# Shaping a helical minibinder for a PSD13 N-terminal domain

The site on this target, a PSD13 N-terminal domain-containing protein from Tetracentron sinense, mixes leucines, alanines and aromatic rings with charged and hydroxyl-bearing side chains. A binder had to cover the nonpolar surface without stranding polar groups away from water. Here the candidate was a 72-residue, three-helix minibinder.

Target sequence: MQIAVFKLEKGDQHECKKLLEDGKTSLDSMTDIDPSVYASYQWFSSQYHKSRQEFAEFYKSALLYLAYMSVESLSDTFKLDLAFDLSLSALLVDNIYNF

Starting binder: MSKKKKELEKIAEKLLELAEELAKIIAKAISSGSSSSLSSSLGPDEIGIGLPAIFILIKQAKIIEKIADKMN

Structure prediction before any mutation:
């Protein structure tokens, strides 16, 4: 997942999309996923979608990340950035609550 | 309880927790009198947006809770 985030920063969108798809397939085949592995996947997914301005997909992935993370373990800067991004996504996207 | 329902309930809980943490961060920045703050991200514009963001996060959590309540 860390390598995938690095490639996203270099703008290699096609390879990142494939990594995202392969990761989803792997996770869907598992029954008892380590929460930290799932959270890492969802964070990568959220950053991929954010870079593509796909705010609905970003929102869903970021919320799944939060579901498996300790909010207290996050830095204040990270909390602020995430809170702003989530709030902005909710304002920008109609029908964002289609879970 | 379904796995998706539990997941949505957890999401709503985390959104409320994040809203509470955001409120604490903003309150400390205001009460300290040091508007230059722990990070440069808490200027007047960030504080002005931060208060509505707390409200929006709480609203999001309530909507998601309602969705989860409809699931079995």
């Amino acid at each position: 997942m860390q390598i995938a985030v690095f490639k996203l920063e270099k703008g290699d969108q096609h390879e990142c999309k494939k990594l995202l798809e392969d990761g989803k397939t792997s996770l869907d085949s598992m029954t008892d996923i380590d929460p930290s592995v799932y959270a890492s996947y969802q964070w990568f997914s959220s950053q991929y979608h954010k870079s593509r301005q796909e705010f609905a997909e970003f929102y869903k992935s970021a919320l799944l990340y939060l579901a498996y993370m300790s909010v207290e373990s996050l830095s204040d800067t990270f909390k602020l950035d995430l809170a702003f991004d989530l709030s902005l996504s909710a304002l920008l996207v109609d029908n964002i609550y289609n879970f | 309880m379904s796995k998706k329902k539990k997941e949505l309930e957890k999401i709503a809980e985390k959104l409320l927790e994040l809203a509470e943490e955001l409120a604490k961060i903003i309150a400390k920045a205001i009460s300290s009198g040091s508007s230059s703050s722990l990070s440069s991200s808490l200027g007047p514009d960030e504080i002005g947006i931060g208060l509505p963001a707390i409200f929006i996060l709480i609203k999001q959590a309530k909507i998601i809770e309602k969705i989860a309540d409809k699931m079995n």

All structures, and all verdicts on whether binding rose, fell or held, came from computation rather than measurement. Each trial altered the parent sequence, meaning the best binder so far.

## Trial 1

K10R, I30S, I49S and Q60E left predicted affinity about the same. Binder position 10 still rested on target A67, position 49 still touched target F84, and position 30 had no steady contact. In helix 3, E60 kept the glutamine's hydrogen bond to target Y59 and added one to Y97, both tyrosines offering hydroxyl donors to a carboxylate. The parent was retained.

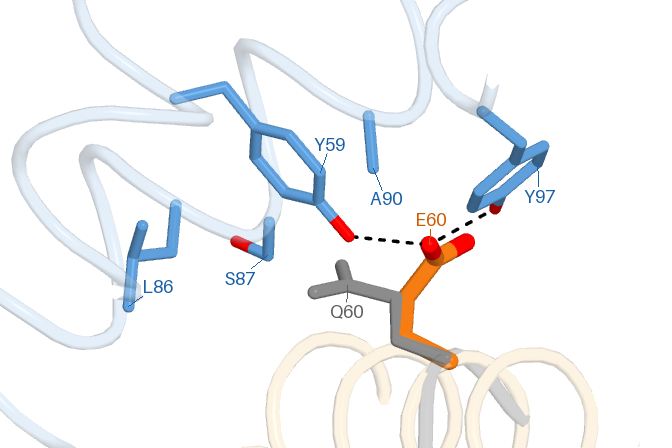
Q60E beside target Y59, S87 and Y97, with the old side chain gray, the new one orange and target residues blue. The close-ups each come from a single predicted structure, whose polar contacts are dashed; the description keeps to bonds found in a majority of the models.

## Trial 2

With L18F, L38M, A53M and I56Y, the ranking was essentially unchanged. Binder L18, in helix 1, had packed against target K79 and A83; phenylalanine also reached L66, V71 and L82. Binder M53 and Y56 added contacts with target A83 and A90, respectively, while position 38 lost a marginal touch on D76. The site apparently had room for larger side chains, but the set was not kept.

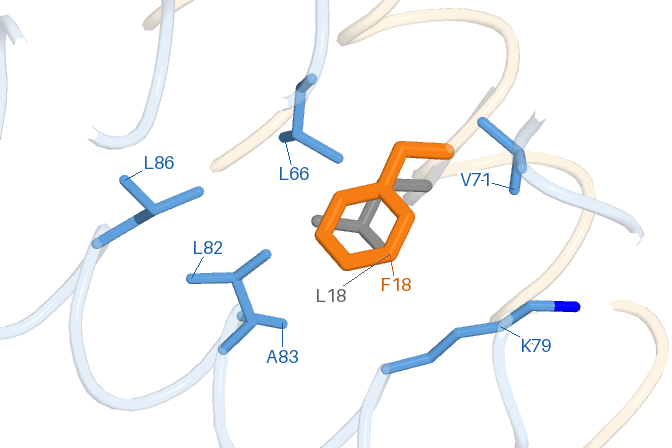
L18F among target L66, V71, K79, L82 and A83.

## Trial 3

K3R made no appreciable difference to predicted binding and was set aside. Neither lysine nor arginine at the start of helix 1 engaged the target steadily, and the positive charge was conserved.

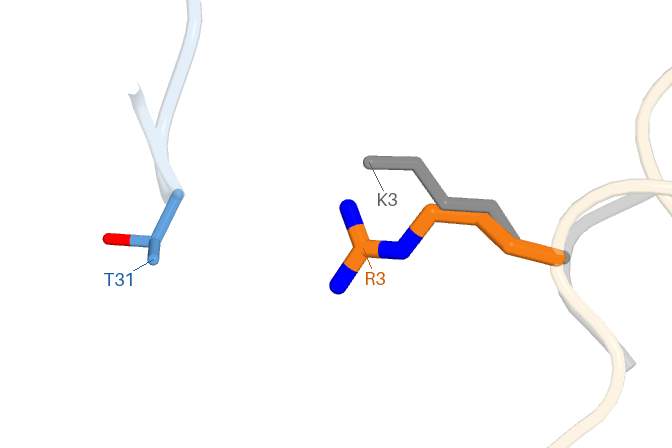
K3R with target T31.

## Trial 4

E7Y, L15I, E17G and I67L ranked lower, and the complex could not be modelled confidently. In the parent, binder E7 had hydrogen-bonded to target Y68, L15 had packed on L63, E17 on V71 and I67 on Y97. Glycine may have destabilized helix 1, or the reshaped side chains may have fitted poorly; the causes could not be separated.

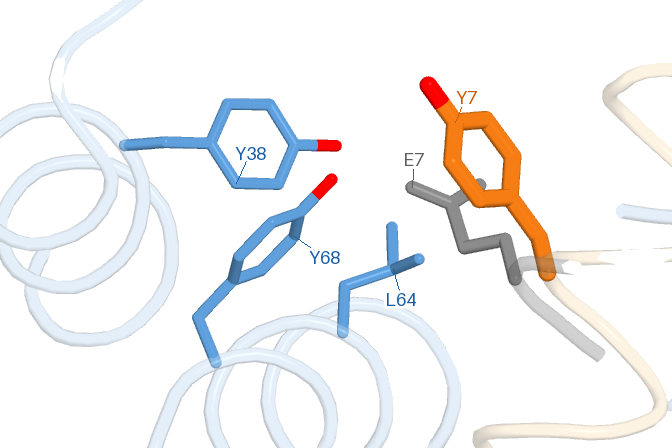
E7Y near target Y38, L64 and Y68.

## Trial 5

I56V preserved predicted affinity without displacing the parent. Though a carbon shorter, valine at this helix 3 position still met target S87 and L91, suggesting that the extra reach of isoleucine contributed little.

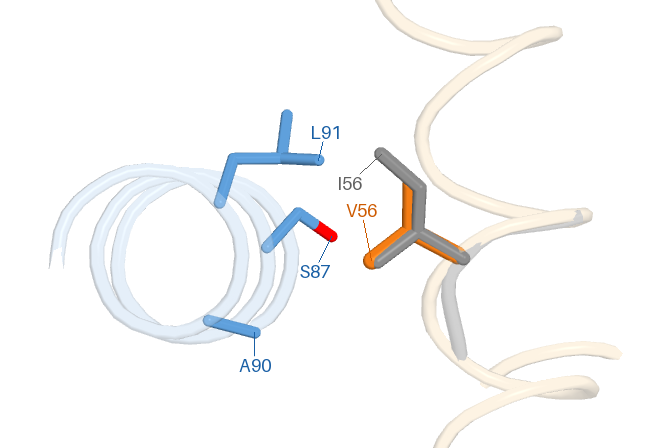
I56V beside target S87, A90 and L91.

## Trial 6

The variant carrying L8M, K14R, E21D and L42K ranked level with the parent and was not adopted. Binder M8 stayed on target F99, and D21 kept the salt bridge to target K79. Binder R14 retained the lysine's hydrogen bond to the target M69 backbone and added one to the L66 backbone, as suits a side chain with several donors. In helix 2, K42 gave up the leucine's contact with target L80.

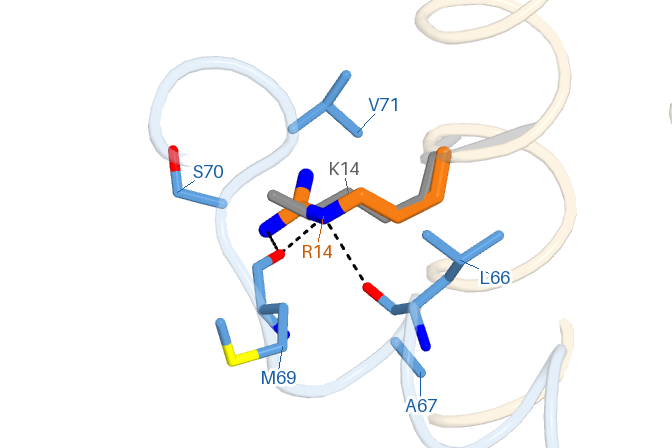
K14R with target L66, A67, M69 and V71.

## Trial 7

L57V was predicted to bind more tightly and became the parent sequence. Like leucine, valine in helix 3 packed against target A83. Elsewhere, binder L18 gained contact with target V71, L22 reached K79 and Q60 formed a hydrogen bond to S87, while the bond from binder E7 to target Y68 and the contact from binder A53 to target F84 disappeared. The smaller side chain may have let the helices settle differently against the target.

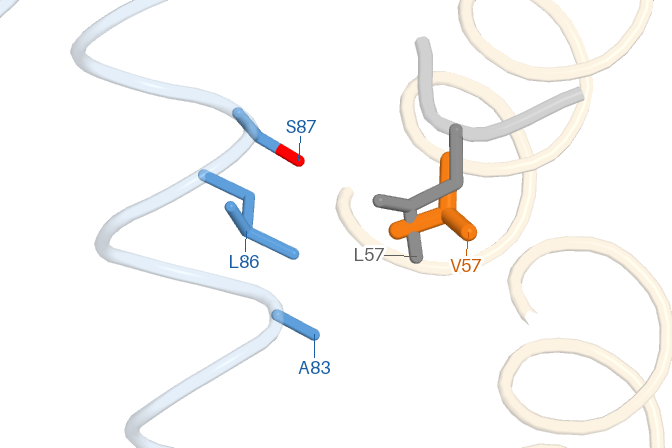
L57V facing target A83, L86 and S87.

## Trial 8

Predicted affinity decreased sharply with E17M, L18M, Q60L and I63D, and no reliable binding arrangement emerged. Leucine could not reproduce the hydrogen bonds from binder Q60 to target Y59 and S87, and aspartate put a charge where binder I63 had lain against target Y97. Either was a plausible cause, though the methionines also altered helix 1 beside target V71.

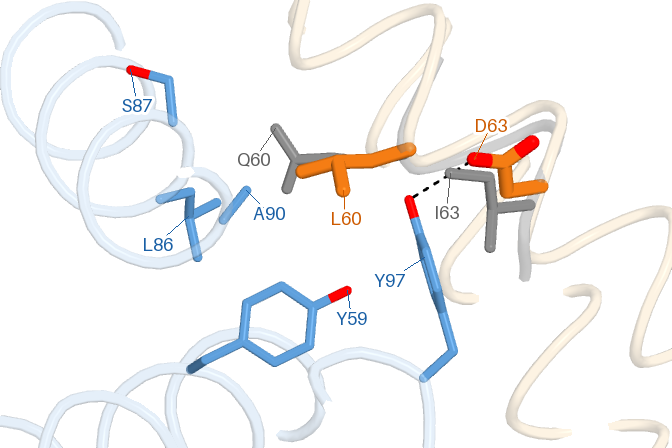
Q60L and I63D near target Y59, S87, A90 and Y97.

## Trial 9

K4E, L18A, L42R and I56F ranked far lower, leaving the binder's placement uncertain. Alanine removed most of the side chain with which binder L18 had covered target V71, K79 and A83, possibly opening a gap. However, charge was also reversed beside target F99, arginine introduced near L80 and a ring added by S87, so the loss could not be assigned to one change.

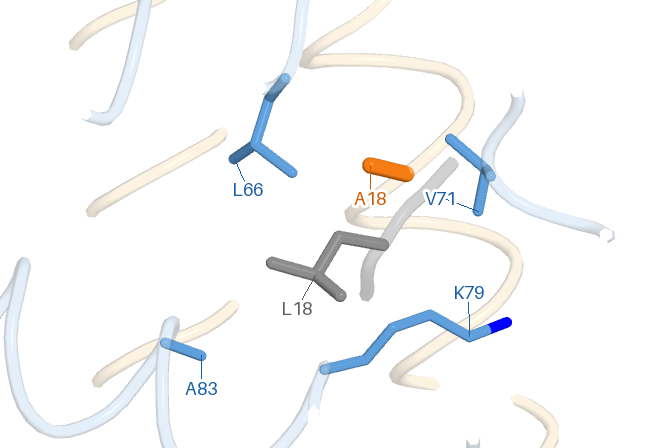
L18A opposite target L66, V71, K79 and A83.

## Trial 10

L8I was neutral for predicted binding, so the parent stood. Isoleucine in helix 1 packed on target F99, as leucine and methionine had. That contact seemed to accept nonpolar side chains of several shapes.

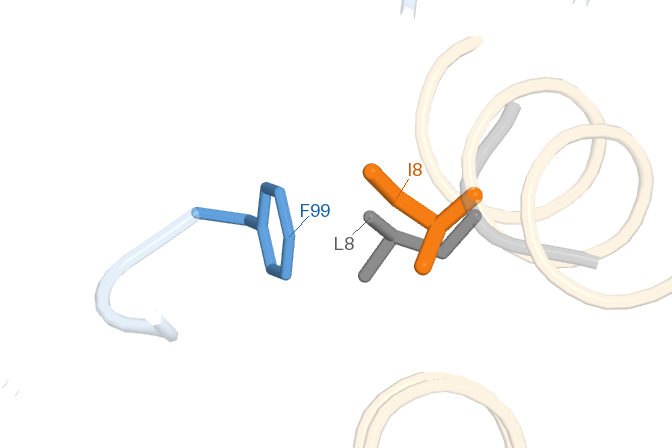
L8I next to target F99.

## Trial 11

Together, E7Q, I25V, I63L and I64V were predicted to bind much more weakly. Binder Q7 and V25 maintained contact with target L64 and D76, respectively. In helix 3, however, L63 no longer held target Y97, V64 lost both Y97 and F99, and Q60 lost its bond to target S87. These conservative changes probably loosened the packing over the aromatic rings, although none was tested alone.

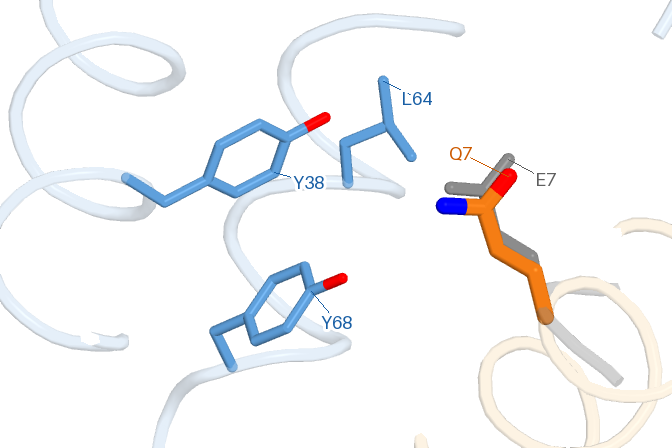
E7Q near target Y38, L64 and Y68.

## Trial 12

E17M ranked about the same and was not carried forward. Methionine kept the helix 1 contact with target V71 and removed a negative charge close to target E72, suggesting that this repulsion had cost little. It also made E17M an unlikely sole cause of the drop in trial 8.

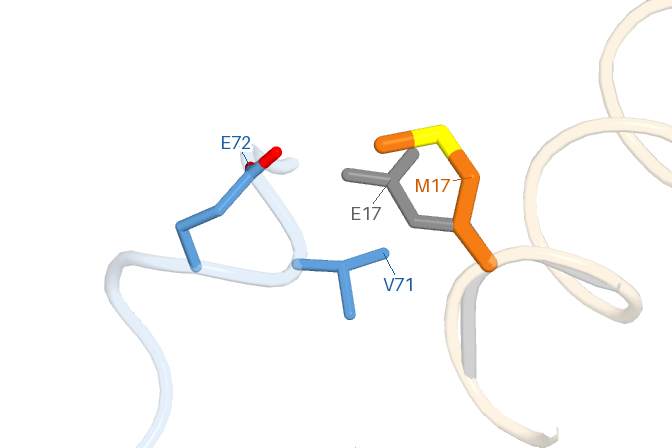
E17M beside target V71 and E72.

## Trial 13

E7A, K10M, L18R and I64T brought a large decrease in predicted affinity, with no trustworthy model of the complex. Arginine put a positive charge where binder L18 had packed by target V71 and the positive K79, and threonine made the side chain facing target Y97 and F99 smaller and more polar. Both looked unfavorable, but changes opposite target L64 and A67 accompanied them.

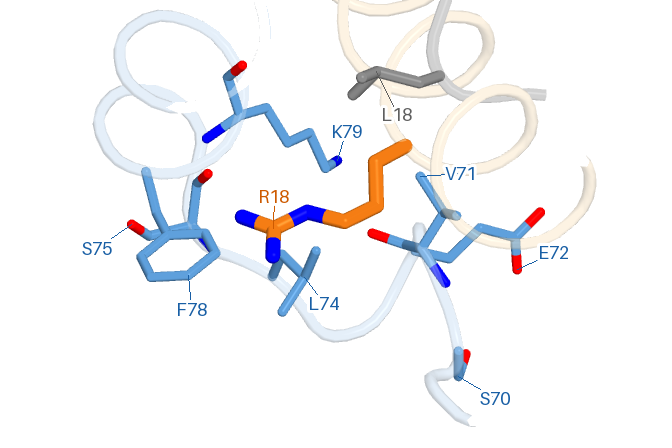
L18R laid onto the parent's pose, near target V71, E72, F78 and K79.

## Trial 14

Predicted affinity held steady with E17A, and the parent was kept. Even alanine touched target V71. Since glutamate, methionine and alanine performed alike, binder position 17 appeared to need neither charge nor length.

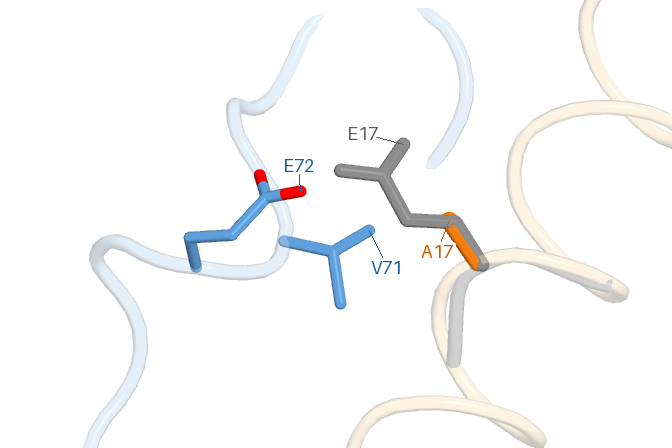
E17A beside target V71 and E72.

## Trial 15

L8K, L22V, I26V and Q60E ranked much lower and gave no dependable pose. Lysine introduced charge against target F99, and valine shortened the side chain that had reached target K79 and L80; binder I26 had made no steady contact. Q60E had been tolerated in trial 1, pointing tentatively toward the helix 1 changes, although that earlier parent lacked the bond from binder Q60 to target S87.

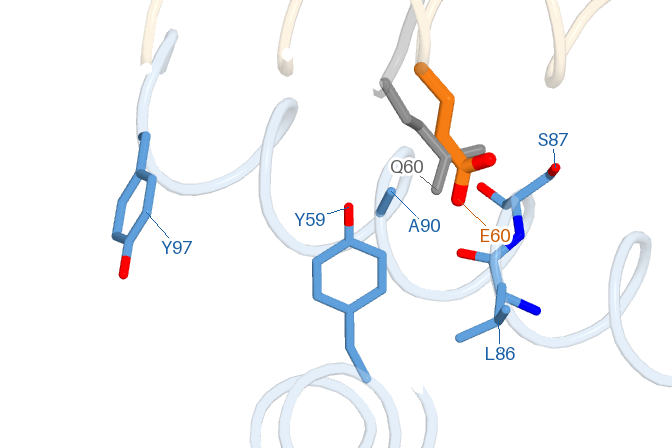
Q60E among target Y59, S87, A90 and Y97.

## Trial 16

K10R, E46R, G50L and K59R produced a large increase in predicted affinity, and this variant became the parent sequence. In helix 3, E46 and G50 had only grazed target L80. Now R46 lay along target T77 and L80 and formed a salt bridge with D81, while L50 packed on L80. Binder R10 added a hydrogen bond to the target A67 backbone, and R59 merely brushed target Y97. Binder S41 and L42 also engaged target D76, and I49 reached L80.

Complementary charge and fuller burial of target L80 offered a likely explanation, and leucine favors a helix more than glycine does. No change was isolated, though K10R had appeared in trial 1 without a gain.

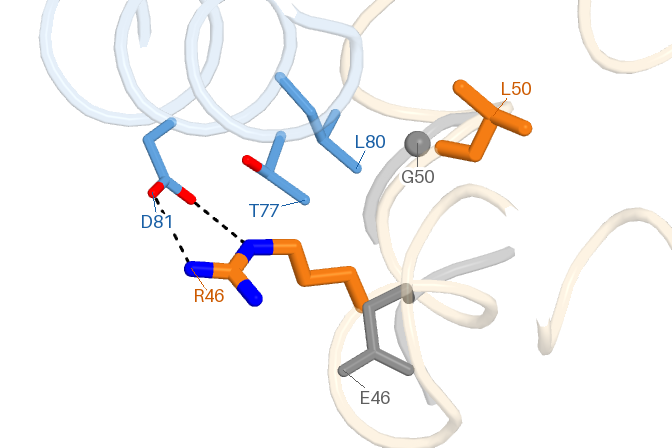
E46R and G50L with target T77, L80 and D81.

## Trial 17

With R10M, E21N, I25R and R46Y, the binder was predicted to bind far more weakly and was discarded. Y46 had no steady target contact, forfeiting the salt bridge to target D81. Binder M10 lost the hydrogen bond to the target A67 backbone, and N21 replaced the salt bridge to target K79 with a hydrogen bond. Binder R25 gained a salt bridge with target D76, but S41 and L42 lost contact there. The new ion pair apparently could not offset these losses.

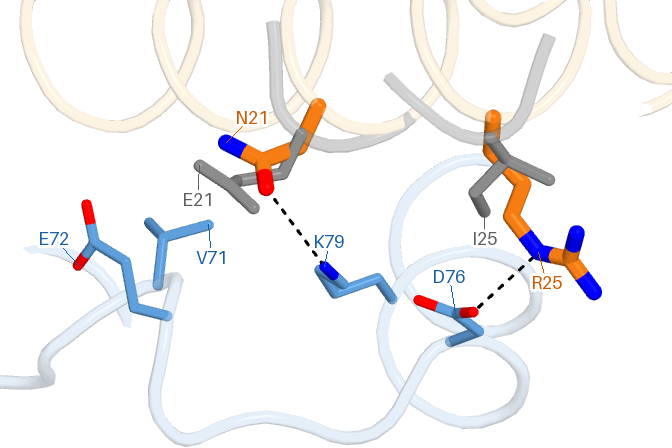
E21N and I25R near target V71, E72, D76 and K79.

## What the target favors

The best design came from trial 16 and carried L57V, K10R, E46R, G50L and K59R. It ranked far higher than the start, with a confidently predicted interface.

Final binder: MSKKKKELERIAEKLLELAEELAKIIAKAISSGSSSSLSSSLGPDRIGILLPAIFIVIRQAKIIEKIADKMN

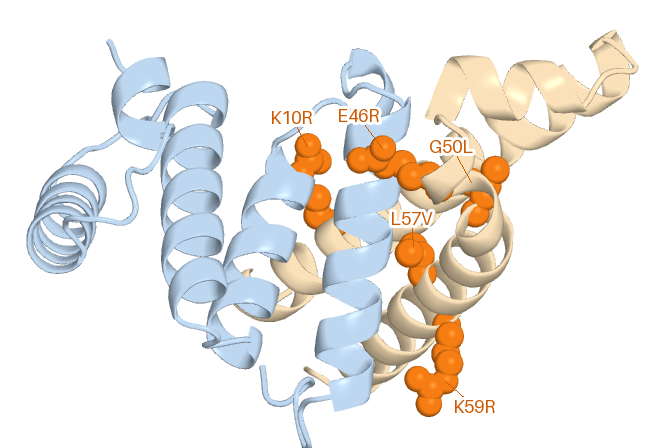
The final complex, with the target pale blue, the binder pale orange and side chains that differ from the start as orange spheres.

The predictions favored a nonpolar center: a sizeable hydrophobic residue at binder position 18 against target V71, K79 and A83, valine at 57 over A83, and residues 22, 42, 49 and 50 around L80. They also favored hydrophobic cover for target Y97 and F99, from binder position 8 and isoleucines 63, 64 and 67.

Around these, the preferred design placed arginine at binder position 46 by target D81, an acid at 21 by target K79, backbone hydrogen-bond donors at 10 and 14, and a polar partner for target Y59 at 60. Binder positions 3, 17 and 56 tolerated the single changes tried.

Features to avoid, all inferred from combined changes, were charge at binder positions 8, 18 or 63, smaller side chains at 18, 22 or 64, glycine within helix 1, and loss of the polar partners at 21, 46 or 60.